The site on this YecA family protein from Gammaproteobacteria posed a problem of mixed chemistry: a largely helical surface on which methionine, leucine and tyrosine side chains lay among many carboxylates. A binder had to cover the greasy patch while accommodating the negative charge around it.

Target sequence: MVSRPDYISLTESLARADADLVASESHGALCGMICVAGKVELSRWLEQIFEDFDVNNMLIKEAAQLLVGLYNDTQLQLDDLVGDFQLLLPDDEDSLAQRAEALAVWCQGFTYGLAAGGLKKDHPLPEDSAELIRDMVEIARAGHDLVEDTDADEDAYMQLYEYVRMGVLLIREELRPADASTAQTLQ

Starting design, a 69-residue minibinder: DDDLDALAARFSSRRDLLRFEMAVRAAVLDFARAQYDDDDDVSEDEIDALLEAVSDIVAQLYRRMLARQ

Folding the sequences together gives this model.
């Protein structure tokens, strides 16, 4: 079973392949697509990351191998059997500014992924999902402002991280296509 | 055990359990921030352990909710 790549390895591979999305943005987009569509074909996600996905490009193939690991791991985590969903972000050893910026970029990817997964502008949303999505849009827009807030401490970042992380799980549950998978499976 | 079964019975859906988890984690982190300024009685490691314990308990509650059907 292919495991989740680490943040640095994926970031470097995407850069070498001249990808359109960075690592955190790519993971956010996948999560957004899954929240709306439930099951996302790998090719549809890869099309968001590479403008011209050339299967003969060795750098793109290398990045895609890491992306397959992320794809499989993320699908498993959002299916909730383990309950261990985590955002793909820089380590806590990196500066607060770097982590906050990456979180904003992650949220930018997530809101893009909602649209790419089929969420329409006029689609009625449950109240919790609507509020969470609005807040994620604001986090994405504040990316540079988060860097400028040098008084933000580790606890404030942790609160924001947990809000986004738990928010994804709640959005996934509220937007779950056609079935409450656990209840429908058992009934 | 019996206490977890009773608590799991209080949740009618996974959505409600996730809302509960989200609220509990927010409260733990609010508590951690309140401790930071003056007299830090609870360490960062203890906060991390609490959050991990919340994750464990919620996972057990969810499994018990599933098992009741």
């Amino acid at each position: 079973m292919v495991s989740r790549p680490d943040y640095i390895s994926l970031t470097e591979s995407l850069a070498r392949a001249d990808a359109d999305l960075v690592a955190s943005e790519s993971h956010g987009a996948l999560c957004g697509m899954i929240c709306v569509a439930g099951k996302v074909e790998l090719s549809r996600w890869l099309e968001q990351i590479f403008e011209d996905f050339d299967v003969n490009n060795m750098l793109i193939k290398e990045a895609a191998q890491l992306l397959v690991g992320l794809y499989n791991d993320t699908q498993l985590q959002l299916d909730d059997l383990v309950g261990d969903f985590q955002l793909l972000l820089p380590d806590d050893e990196d500066s607060l500014a770097q982590r906050a910026e990456a979180l904003a970029v992650w949220c930018q990817g997530f809101t893009y992924g909602l649209a790419a997964g089929g969420l329409k502008k006029d689609h009625p949303l449950p109240e919790d999902s609507a509020e969470l999505i609005r807040d994620m849009v604001e986090i994405a827009r504040a990316g540079h402002d988060l860097v400028e807030d040098t008084d933000a401490d580790e606890d404030a970042y942790m609160q924001l991280y947990e809000y986004v992380r738990m928010g994804v799980l709640l959005i996934r549950e509220e937007l779950r296509p056609a079935d409450a998978s656990t209840a429908q499976t058992l009934q | 055990d019996d206490d977890l079964d009773a608590l799991a019975a209080r949740f009618s859906s996974r959505r409600d359990l996730l809302r509960f988890e989200m609220a509990v984690r927010a409260a733990v982190l609010d508590f951690a921030r309140a401790q930071y300024d003056d007299d830090d009685d609870v360490s960062e490691d203890e906060i991390d352990a609490l959050l991990e314990a919340v994750s464990d308990i919620v996972a057990q509650l969810y499994r018990r909710m599933l098992a009741r059907q």

The starting design met the target through helix 2, with binder L18, E21, M22 and L29 against a strip containing target M158, Y163, M166, L169 and L170, and arginines reaching toward the acids. Below, residues numbered up to 69 are the binder's, and higher numbers are the target's. All structures and outcomes were computed, not measured, with each variant judged at its predicted interface against the running best.

E21->S/L66->H was predicted to be severely damaging. Binder E21 had rested against target M166, whereas L66 in helix 3 had no consistent contact. Serine may have been too short to cover the methionine, or histidine may have disturbed the binder's fold, but the variant could not be placed reliably enough to tell.

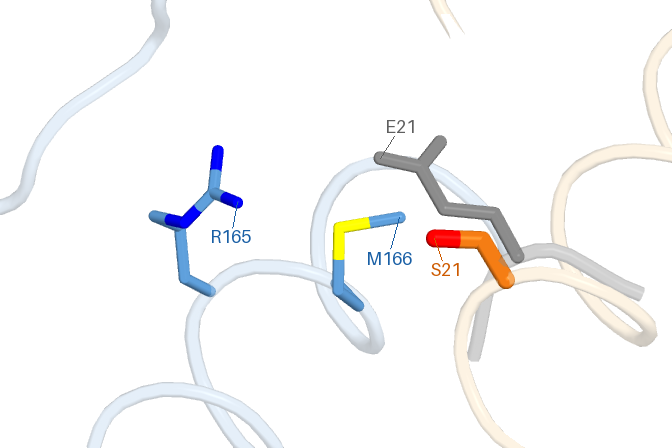
E21->S near target R165 and M166, with the old side chain in gray, the new one in orange and target residues in blue. Only one of the repeated predictions is pictured each time, with dashes for its possible hydrogen bonds; the description keeps to bonds found in a majority of the models.

R19->D/M22->F underperformed by a wide margin in silico. Binder R19 had formed a salt bridge with target D128 and lain against L170; aspartate lost the bridge and only grazed the leucine. F22 kept methionine's contacts with Y163 and M166 and also reached L170. Putting an acid near D128 was the likelier cost, though the bulkier ring may have contributed.

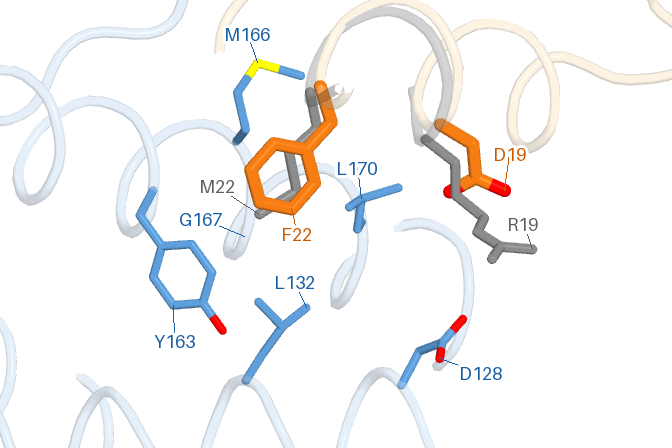
R19->D/M22->F with target D128, Y163, M166 and L170.

D30->E/R33->H left predicted affinity about level. The longer E30 lost aspartate's hydrogen bond to target Q159. H33 gave up arginine's contacts with A156 and Q159, but stayed against D155 and hydrogen-bonded to it. Either the Q159 bonds mattered little or the new bond compensated, and the starting design remained the running best.

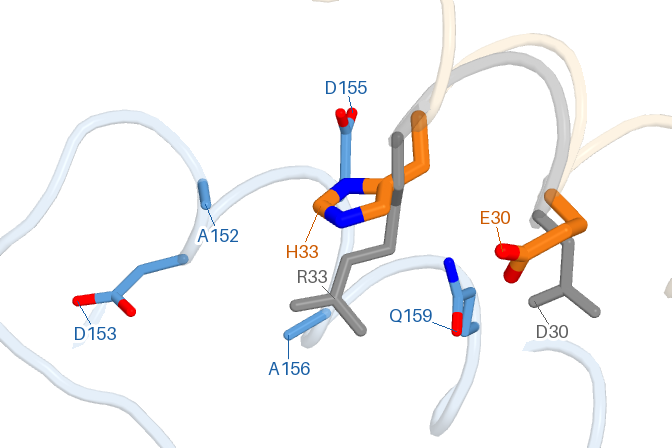
D30->E/R33->H with target D155, A156 and Q159.

For E21->L/Y62->F, predicted affinity was much lower, and the binding mode was uncertain. Leucine might have been expected to suit target M166, which E21 had touched, and binder Y62 had no regular partner on the target. The old contacts did not explain the result.

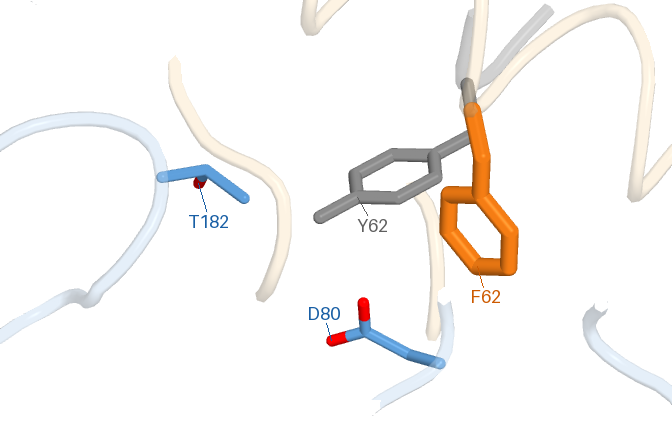
Y62->F laid onto the earlier design's pose, near target D80 and T182.

R25->L/R33->L was predicted to bind far more weakly, with no dependable placement on the target. Binder R25 had paired with target E162 and leaned on M166, while R33 had contacted D155, A156 and Q159. Leucines could supply neither salt bridges nor side-chain hydrogen bonds, which probably outweighed any relief from removing a positive charge near target R165.

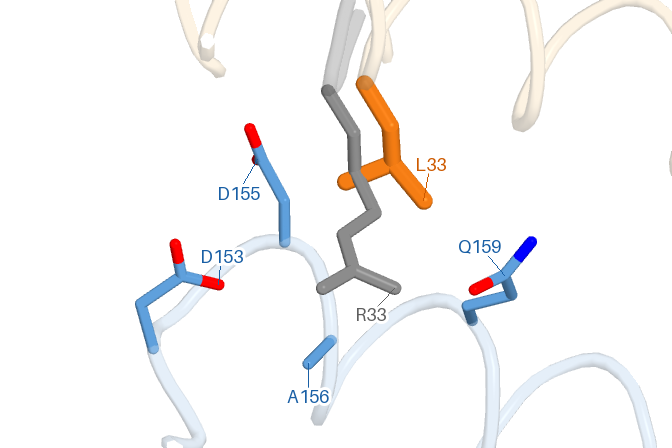
R33->L with target D155, A156 and Q159.

R14->P/D30->E was predicted to be very harmful and gave no settled complex. Binder R14 had lain along target E173 and formed a salt bridge with it. Proline removed that charge and could have distorted helix 2. Since D30->E had appeared in a tolerated variant, proline was the stronger suspect.

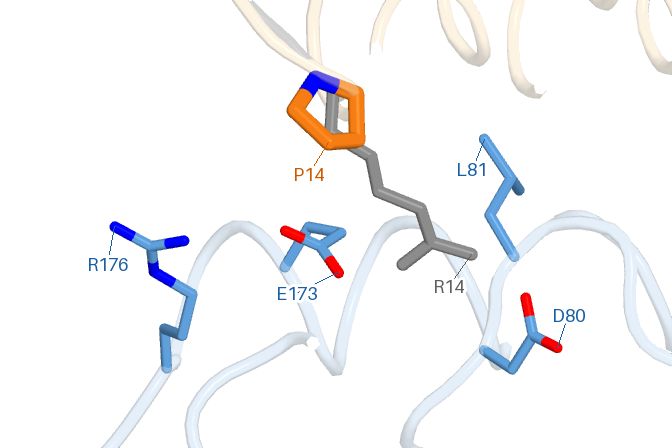
R14->P with target D80, L81, E173 and R176.

With L18->N/E21->M, the binder underperformed badly in silico and its position became unclear. Binder L18 had nestled against target L169, L170 and E173, a mostly nonpolar setting that would poorly suit a small amide. However, the residue touching M166 changed too, so the effects could not be separated.

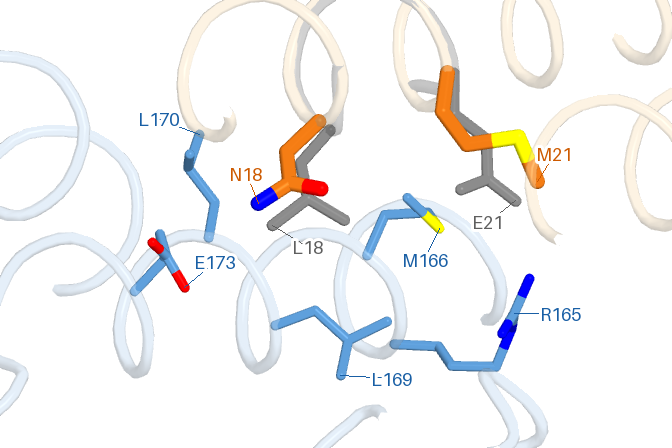
L18->N/E21->M laid onto the earlier design's pose, with target M166, L169, L170 and E173.

L18->R/D30->T was predicted to bind more weakly. Binder R18 kept contact with target L169 and L170, left E173, and reached M166 and L81, hydrogen-bonding to the L81 backbone. T30 preserved the bond to Q159. Elsewhere, binder A59 met V82 while R19 came away from L170. The new contacts may not have repaid the cost of placing a charge on the greasy patch.

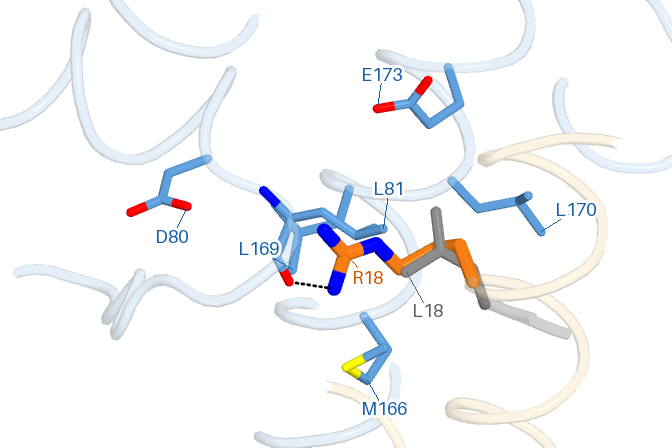
L18->R with target L81, M166, L169 and L170.

Y36->R/S55->G outperformed the starting design in silico. In the loop after helix 2, binder Y36 had only brushed target D155; arginine settled against it and formed a salt bridge. Position 55 in helix 3 had no consistent contact before or after. The charge pair was a plausible source of the gain, though it was not isolated. Both mutations were carried into the new running best.

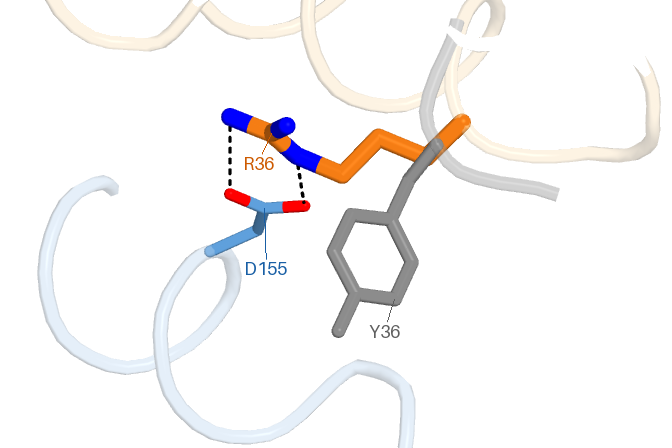
Y36->R with target D155.

Predicted affinity fell sharply with L18->F/R36->M, and no trustworthy binding mode emerged. Methionine could not maintain binder R36's salt bridge with target D155. Phenylalanine kept position 18 nonpolar, but its rigid ring may have fitted L169 and L170 less well than leucine had.

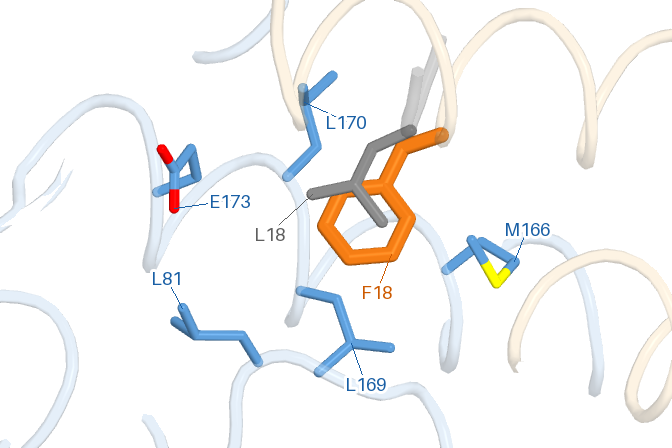
L18->F with target L81, M166, L169, L170 and E173.

R14->G/R33->V was predicted to be highly damaging, leaving the complex poorly defined. Glycine removed the side chain that had paired with target E173, and valine could not reproduce R33's hydrogen bond to Q159. Both residues are also weaker helix formers than arginine, so helix 2 itself may have suffered.

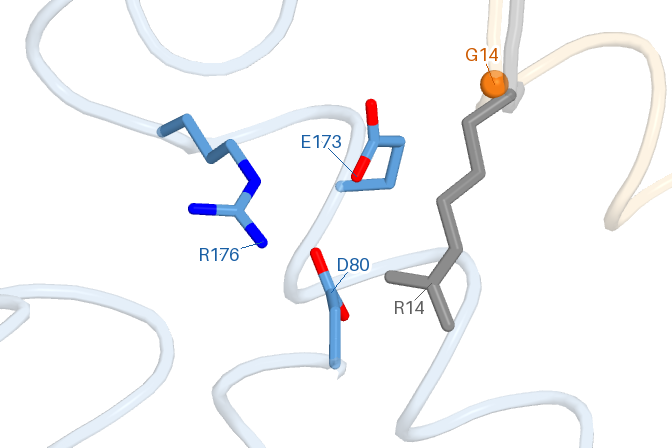
R14->G laid onto the earlier design's pose, with target D80, E173 and R176.

R19->K/R36->N was predicted to be harmless but offered no gain, and was not kept. Binder K19 preserved both the salt bridge to target D128 and the contact with L170, suggesting that either long cation could serve. N36 lost hold of D155, while binder A59 gained contact with V82. The bridge from position 36 thus appeared dispensable, at least in this combination.

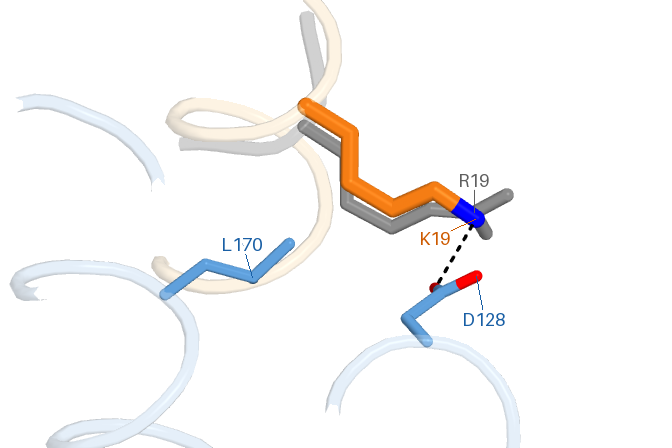
R19->K with target D128 and L170.

R14->D/R36->L was predicted to bind much more weakly and could not be positioned with confidence. Aspartate put a negative charge where arginine had paired with target E173, and leucine removed the partner of D155. Because losing the latter bridge had been tolerated, the charge reversal at binder position 14 seemed the more probable cause.

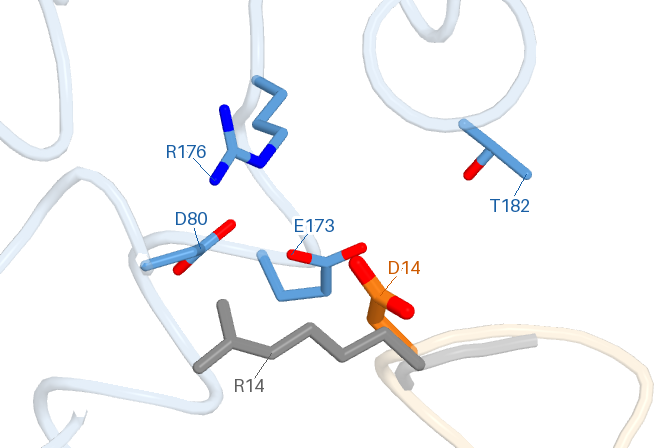
R14->D laid onto the earlier design's pose, with target D80, E173 and R176.

R33->A/E44->R was predicted to be advantageous. Binder A33 still touched target D155 but no longer reached A156 or Q159. In helix 3, E44 had lacked a stable partner, whereas R44 formed a salt bridge with D92 and lay against M158. Binder R14 also gained a hydrogen bond to the L81 backbone, and R36 lost its close packing with D155 while keeping the bridge. Recruiting another target acid plausibly drove the gain, though alanine may have helped. This variant became the running best.

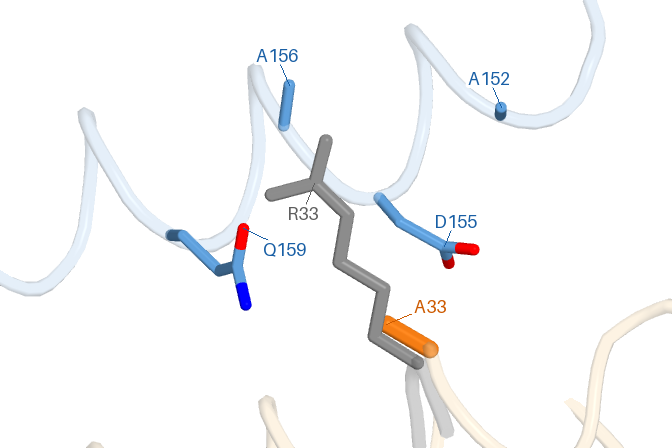
R33->A with target D155, A156 and Q159.

Q35->R/D38->S was predicted to bind more tightly, and both mutations were kept. Neither binder position, 35 in helix 2 or 38 in the following loop, consistently touched the target before or after, and R14's bond to the L81 backbone disappeared. The contacts did not account for the improvement, although a less negative binder might have suited this acidic surface.

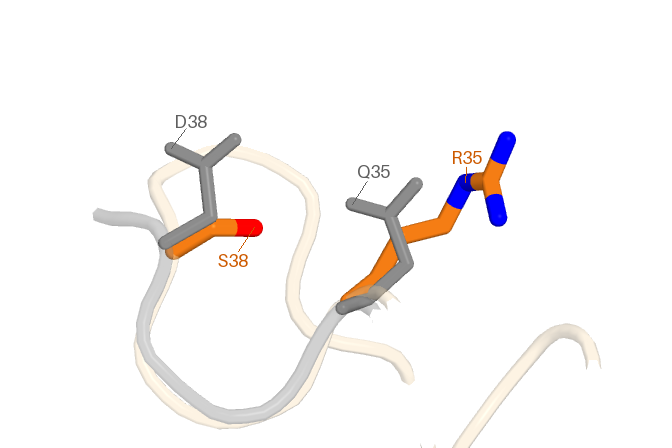
Q35->R/D38->S, with no target residue close enough to be drawn.

R15->L/R19->K greatly underperformed the running best in silico, with no reliable arrangement of the chains. Binder R15 had formed salt bridges with target D128 and E174, which leucine could not replace. Lysine at position 19 had earlier preserved the D128 and L170 contacts, so suspicion fell mainly on the loss of R15.

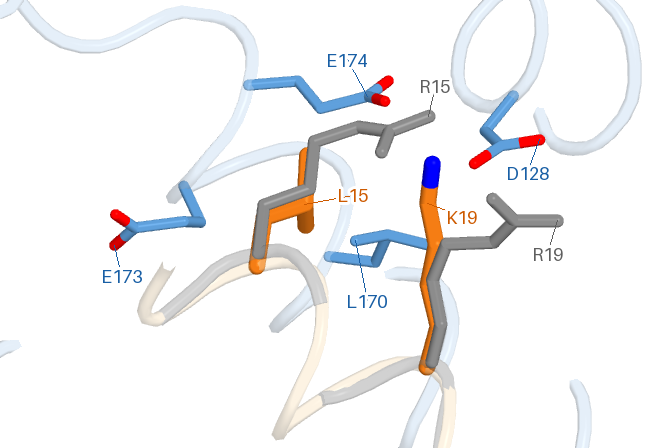
R15->L/R19->K laid onto the earlier design's pose, with target D128, L170, E173 and E174.

The best design overall carried R33->A/Q35->R/Y36->R/D38->S/E44->R/S55->G. It was predicted to bind far more tightly than the start, with a confidently modelled interface.

Final sequence: DDDLDALAARFSSRRDLLRFEMAVRAAVLDFAAARRDSDDDVSRDEIDALLEAVGDIVAQLYRRMLARQ

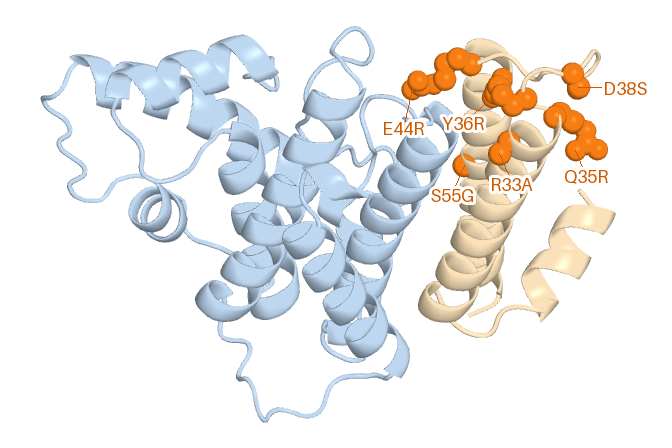
The whole final complex, with the target in pale blue, the binder in pale orange and side chains that differ from the start as orange spheres.

The predictions favored a helix with a nonpolar center flanked by long cations. Binder L18, M22 and L29 covered the target's greasy strip, with E21 against M166. Around them, R14 paired with E173, R15 with D128 and E174, arginine or lysine at 19 with D128, and R25 with E162. Further arginines at 36 and 44 reached D155 and D92, while I47, A59 and Y62 in helix 3 touched M158, V82 and L81. Position 30 could hydrogen-bond to Q159 but seemed adaptable, and position 33 accepted histidine or alanine.

The predictions argued against acids at binder positions 14 and 19, against removing the charge at 14, 15 or 25, and against proline or glycine at 14. Every variant that replaced L18 or E21 also fared worse, even with a hydrophobic substitute. Since mutations always came in pairs, these preferences remained inferences, but the broad pattern favored preserving the center of helix 2 and shifting the periphery toward positive charge.